Antibody variants against a YqcC-like domain-containing protein

The site on this bacterial YqcC-like domain-containing protein poses a mixed chemical problem. Its helices and loops place hydrophobic side chains beside charged ones, so a binder must cover nonpolar surface without leaving buried charges unpaired.

Target sequence: MSIEKQILYKLQLIEATMKTVGTWKDYPPKPEAFESSEPFCINTMSADEWLQWVLIPRMRALIEKKASLPTAFSIAPYFEEVYKEEIERLLPLLEHLRALDSLFTQDA

Starting antibody Fv: VH: QVQLVQSGAEVKKPGASVKVSCKAFGYTFTDNLIHWVRQAPGQGLEWVGWINAKSGDTNYAQKFQGRVTMTRDTSISTAYMELSRLRSDDTAVYYCAREDPSFFKPTGLEYWGQGTMVTVSS VL: DIQMTQSPSSVSASVGDRVTIACRASQSVYTFFNWYQQRPGKAPQLLIYAASKLQSGVPSRFSGSGSGTDFTLTINSLQPEDFATYYCQQDVRNPYTFGGGTKLEIK

All structures and changes in binding described here are predicted rather than measured. Numbering is sequential along each chain, with antibody residues marked heavy-chain or light-chain. Each variant is built on, and compared with, the best design so far, called the working design.

1. Heavy-chain F103->E replaces a CDR-H3 ring that lies against target R58, M59, P70 and F73, at a position with a backbone hydrogen bond to R58. The modeled complex suggests that this greatly loosens binding. No reliable pose emerges, probably because a carboxylate suits this largely nonpolar pocket poorly.

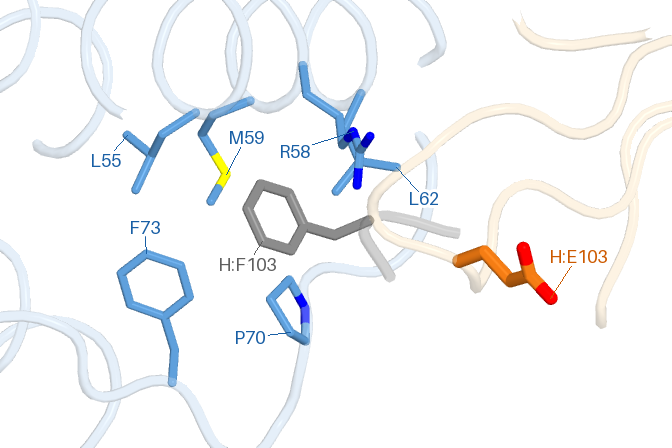
Heavy-chain F103->E, laid onto the earlier pose, with the old side chain gray, the new one orange and target L55, R58, M59, L62, P70 and F73 blue. In every panel, a dashed line is a polar contact in that particular model; the text goes by what most predictions agree on, which may be fewer bonds.

2. Heavy-chain F103->W enlarges the ring in the same pocket. The antibody is now predicted to bind less readily. Its placement is uncertain, though the milder penalty suggests that an aromatic group is better tolerated than a charge.

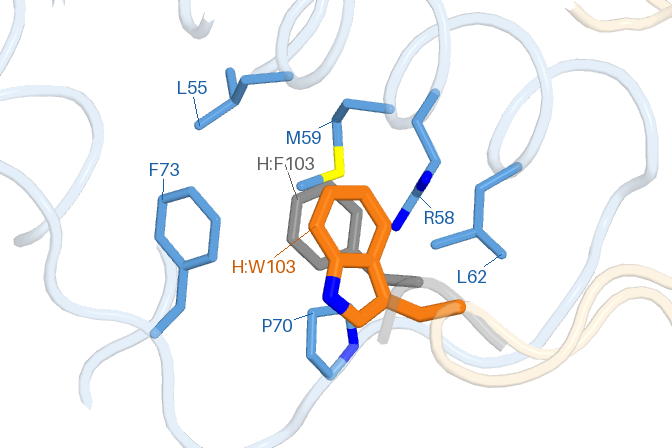
Heavy-chain F103->W beside target R58, M59, P70 and F73.

3. Heavy-chain N52->D + F103->I alters both the pocket ring and a CDR-H2 amide that hydrogen-bonds to the backbone of target K66. The pair greatly weakens the predicted interaction, leaving no dependable pose. Losing either the hydrogen-bond donor or the ring could be responsible.

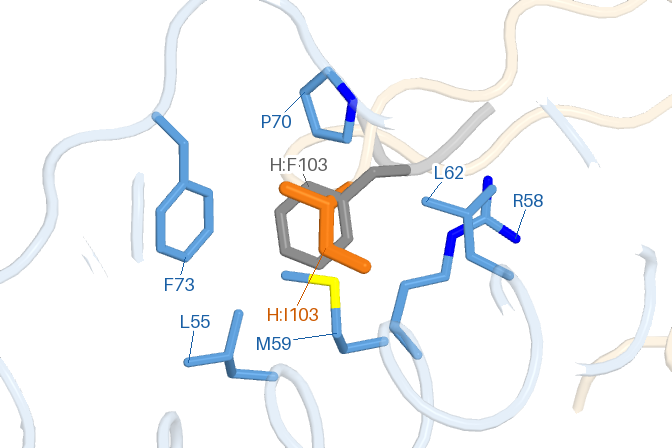
Heavy-chain F103->I beside target R58, M59, P70 and F73.

4. Heavy-chain K105->G removes a CDR-H3 side chain that has no persistent target contact. Predicted binding gets worse. The pose is unresolved and contacts offer no explanation, although glycine may make the loop too flexible.

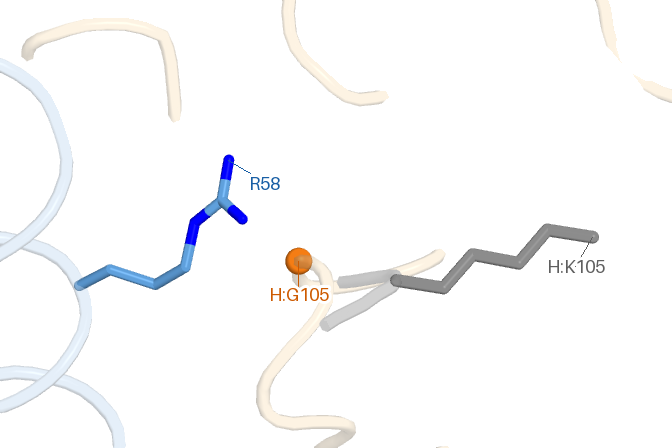
Heavy-chain K105->G, laid onto the earlier pose, near target R58.

5. Heavy-chain F103->W + light-chain R93->E changes the pocket ring and a CDR-L3 arginine that grazes target E64. The model suggests essentially unchanged binding, and neither mutation is kept. Tryptophan adds contacts with target L55 and L62, the glutamate still grazes E64, and heavy-chain F104 leaves target P70. Since tryptophan alone is unfavorable, the charge reversal appears to compensate, perhaps by complementing the site's basic residues.

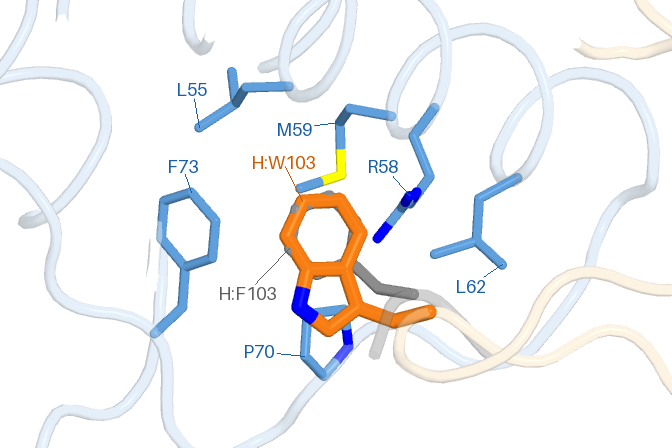
Heavy-chain F103->W among target L55, R58, M59, L62, P70 and F73.

6. Heavy-chain F103->V + light-chain R93->H again replaces the pocket ring and the arginine near target E64. The antibody is expected to bind far less readily, and no convincing pose forms. Valine may underfill the pocket, but its effect cannot be separated from that of histidine.

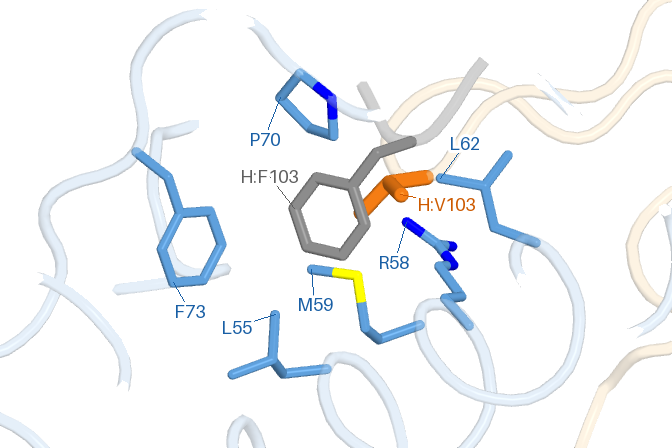
Heavy-chain F103->V beside target R58, M59, P70 and F73.

7. Light-chain F32->N replaces a CDR-L1 ring resting on target P57, R58 and A61. It leaves the predicted interaction about the same and is not retained. Asparagine only brushes P57 and A61, and light-chain S52 loses target E35. A new hydrogen bond from heavy-chain N52 to the target K65 backbone may offset these losses.

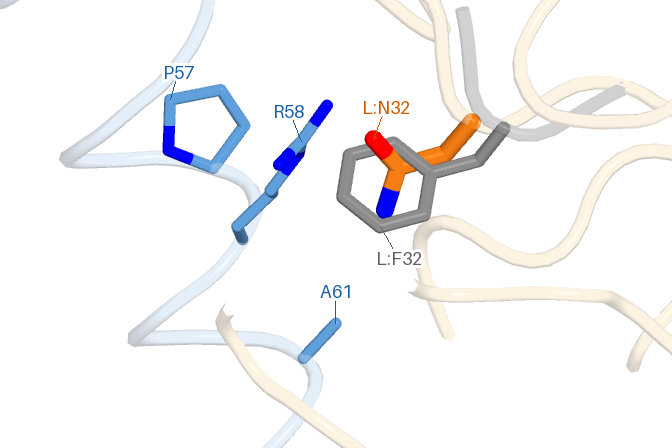
Light-chain F32->N beside target P57, R58 and A61.

8. Light-chain F32->Y + N94->R changes that same ring and a CDR-L3 asparagine that hydrogen-bonds to target E64. Computed binding gets much worse, with no trustworthy pose. Arginine may be too long to preserve the bonds, or the added hydroxyl may crowd the target helix.

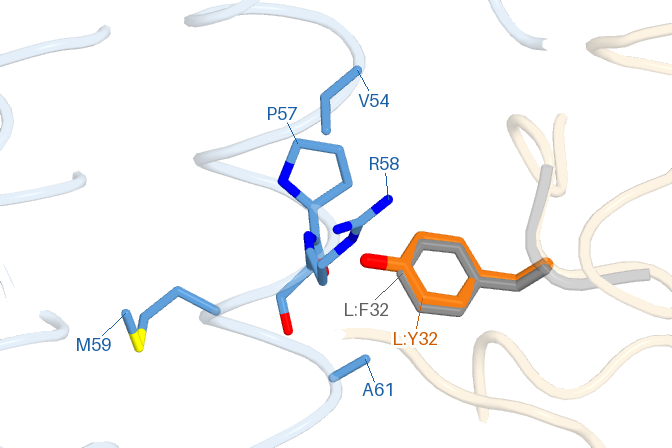
Light-chain F32->Y, laid onto the earlier pose, near target P57, R58 and A61.

9. Heavy-chain N52->M + light-chain Y30->G removes the amide bonded to target K66 and a CDR-L1 ring lying on target W53 and P57. Modeling suggests much looser binding. The pose is uncertain, and the loss of either contact could contribute.

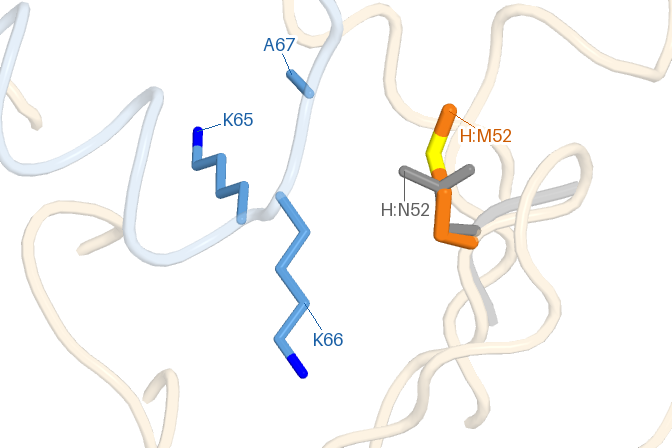
Heavy-chain N52->M beside target K65, K66 and A67.

10. Heavy-chain F104->D replaces a CDR-H3 ring touching target P70. The antibody is predicted to bind more readily, and this becomes the working design. The residue now makes a backbone hydrogen bond to target R58, whose positive charge plausibly also favors a nearby carboxylate.

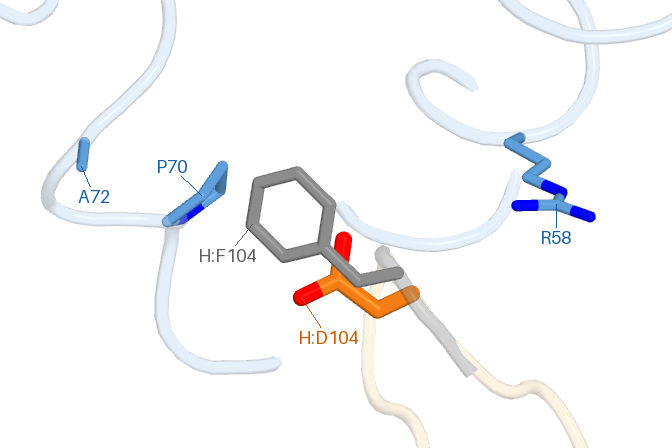
Heavy-chain F104->D beside target R58, P70 and A72.

11. Heavy-chain L33->D replaces a CDR-H1 leucine packed against target K65. The mutation weakens the predicted interaction. The antibody shifts pose and aspartate finds no lasting contact, suggesting that this position serves the lysine's hydrocarbon stem rather than its charge.

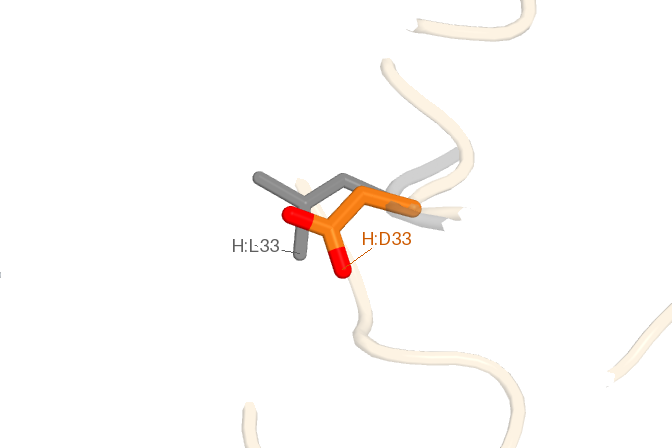
Heavy-chain L33->D, with the old binder laid onto the new pose and no target residue close enough to draw.

12. Light-chain Y96->W replaces a CDR-L3 tyrosine that hydrogen-bonds to target K65 in the working design. Predicted binding gets worse. Tryptophan scarcely contacts K65, and the lost bond apparently outweighs a new one from heavy-chain N52 to that lysine's backbone and a salt bridge from heavy-chain D57 to target K66.

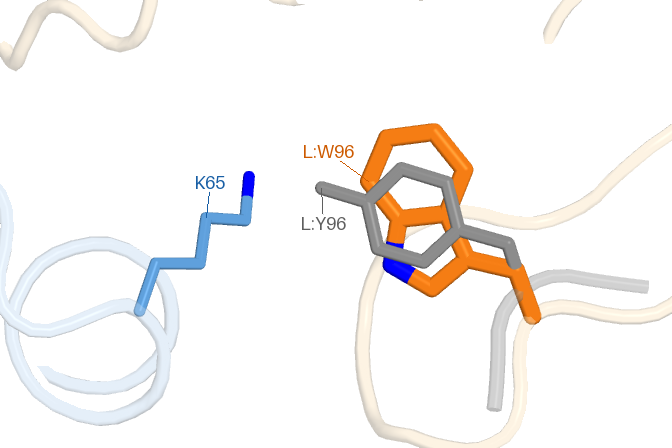
Light-chain Y96->W beside target K65.

13. Heavy-chain P101->V + D104->F changes a CDR-H3 proline on target A67 and the aspartate bonded to target R58. The modeled complex suggests looser binding. Valine touches target K65 and A67, phenylalanine returns to P70, and heavy-chain K54 bonds to target S68, while heavy-chain E99 and F103 lose some packing. Undoing variant 10 may account for the decline, leaving valine's effect unknown.

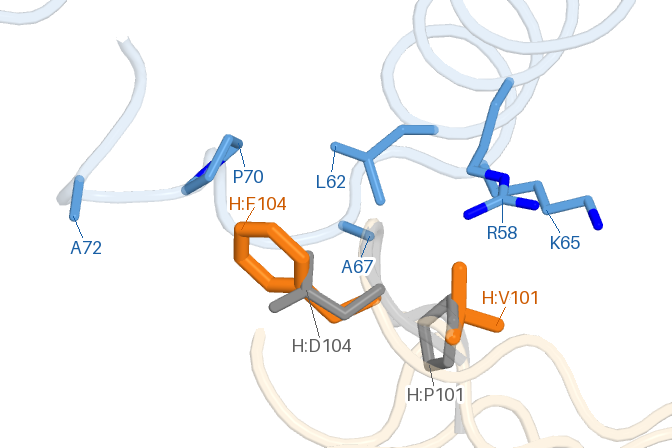
Heavy-chain P101->V + D104->F beside target R58, K65, A67 and P70.

14. Heavy-chain N52->Q lengthens the amide bonded to the target K66 backbone. The antibody is expected to bind more readily, and the mutation joins the working design. Glutamine keeps the bond and also packs against K66, so its extra reach probably helps. Elsewhere, heavy-chain D31 gains a hydrogen bond to target S68, and heavy-chain F103 loses contact with target L55.

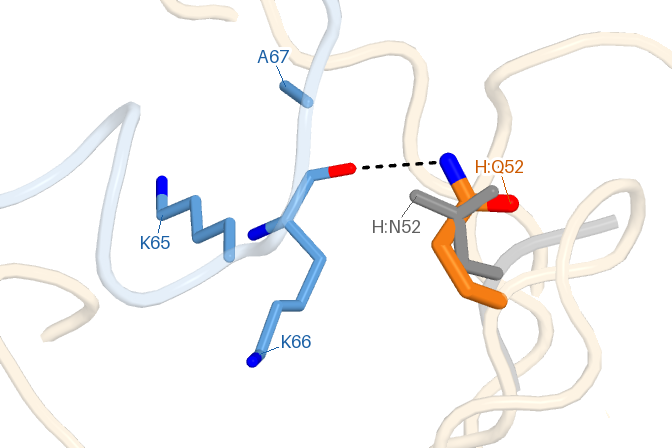
Heavy-chain N52->Q beside target K65, K66 and A67.

15. Heavy-chain F103->W replaces the ring that now contacts target R58, M59, L62, P70 and F73. It weakens the computed interaction. Tryptophan reaches target L55 but loses the backbone hydrogen bond to R58, while light-chain Y96 gains packing and light-chain N94 loses it. The larger ring may slightly unseat the loop.

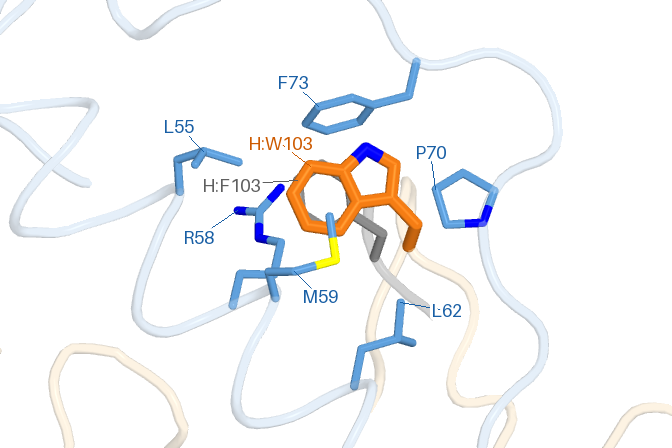
Heavy-chain F103->W among target L55, R58, M59, L62, P70 and F73.

16. Light-chain D91->S replaces a CDR-L3 aspartate with a backbone hydrogen bond to target K65. Predicted binding gets worse. The bond survives, so contacts do not explain the decline, though losing negative charge near the lysine might.

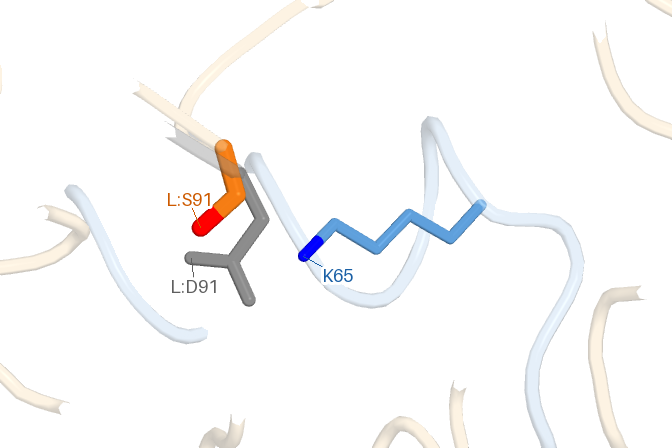
Light-chain D91->S beside target K65.

17. Heavy-chain K105->E + light-chain D91->S changes the lysine lacking a stable contact and the aspartate bonded to target K65. The model suggests much tighter binding, and both mutations are carried forward. Serine keeps the backbone bond, and glutamate only skims target R58. Packing grows at target P31 and S68, and on target K65 it passes from heavy-chain E99 to light-chain Y96. Because serine alone is unfavorable, glutamate likely drives the gain, perhaps by turning repulsion from R58 into attraction.

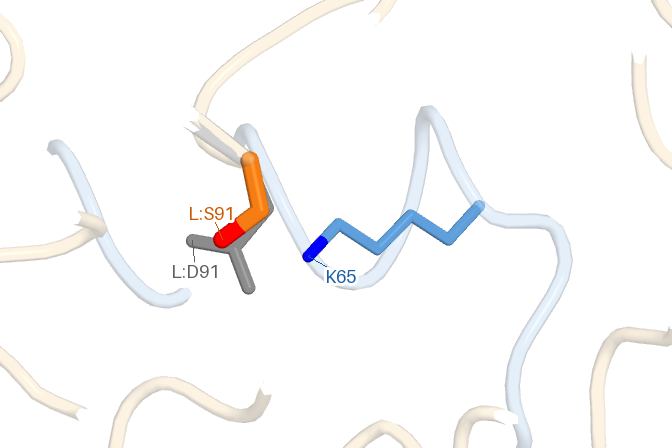
Light-chain D91->S, one of the paired mutations, beside target K65.

18. Light-chain Y96->R replaces the tyrosine that now both hydrogen-bonds to and lies against target K65. It greatly weakens the predicted interaction. The antibody adopts another pose in which arginine just grazes target P39, plausibly because K65 repels the new charge.

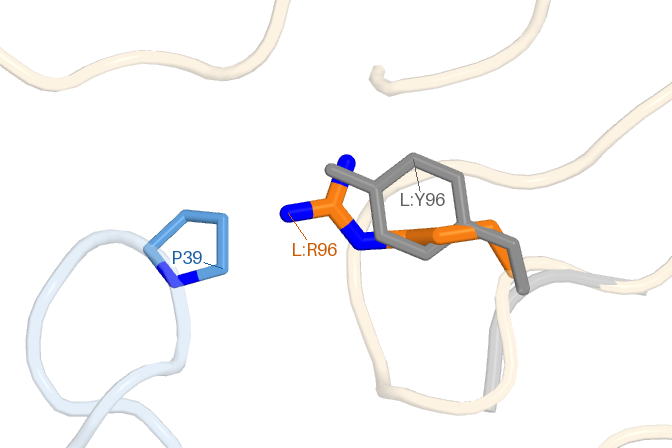
Light-chain Y96->R near target P39, with the old binder laid onto the new pose.

The best design overall is variant 17, which carries heavy-chain N52->Q + F104->D + K105->E and light-chain D91->S. Its interface is modeled with confidence, and its predicted binding is far better than that of the starting design.

Final sequence: VH: QVQLVQSGAEVKKPGASVKVSCKAFGYTFTDNLIHWVRQAPGQGLEWVGWIQAKSGDTNYAQKFQGRVTMTRDTSISTAYMELSRLRSDDTAVYYCAREDPSFDEPTGLEYWGQGTMVTVSS VL: DIQMTQSPSSVSASVGDRVTIACRASQSVYTFFNWYQQRPGKAPQLLIYAASKLQSGVPSRFSGSGSGTDFTLTINSLQPEDFATYYCQQSVRNPYTFGGGTKLEIK

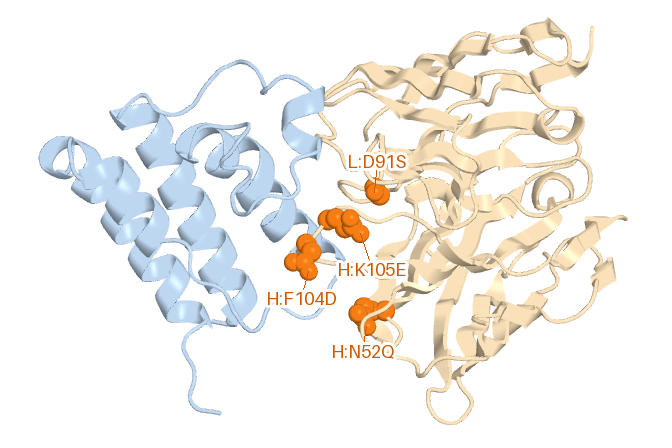
The whole final complex, with the target pale blue, the binder pale orange and side chains that differ from the start as orange spheres.

The predictions favor phenylalanine at heavy-chain 103, filling the pocket of target L55, R58, M59, L62, P70 and F73, followed by acidic residues at heavy-chain 104 and 105 near R58. Around target K65, they favor nonpolar leucine at heavy-chain 33 and hydrogen-bonding tyrosine at light-chain 96, while glutamine at heavy-chain 52 suits target K66. Heavy-chain W50 and E99 and light-chain Y30 and N94 also supply packing and polar contacts, though none is tested alone. Light-chain 32 tolerates losing its ring, and serine at light-chain 91 shows no benefit of its own.

The predictions disfavor glutamate or tryptophan at heavy-chain 103, and possibly smaller aliphatic residues, which appear there only in paired mutations. They also argue against glycine at heavy-chain 105 and tryptophan or arginine at light-chain 96. Negative charge appears useful at this site only where it fits, since aspartate at heavy-chain 33 lowers predicted binding despite the neighboring target lysine.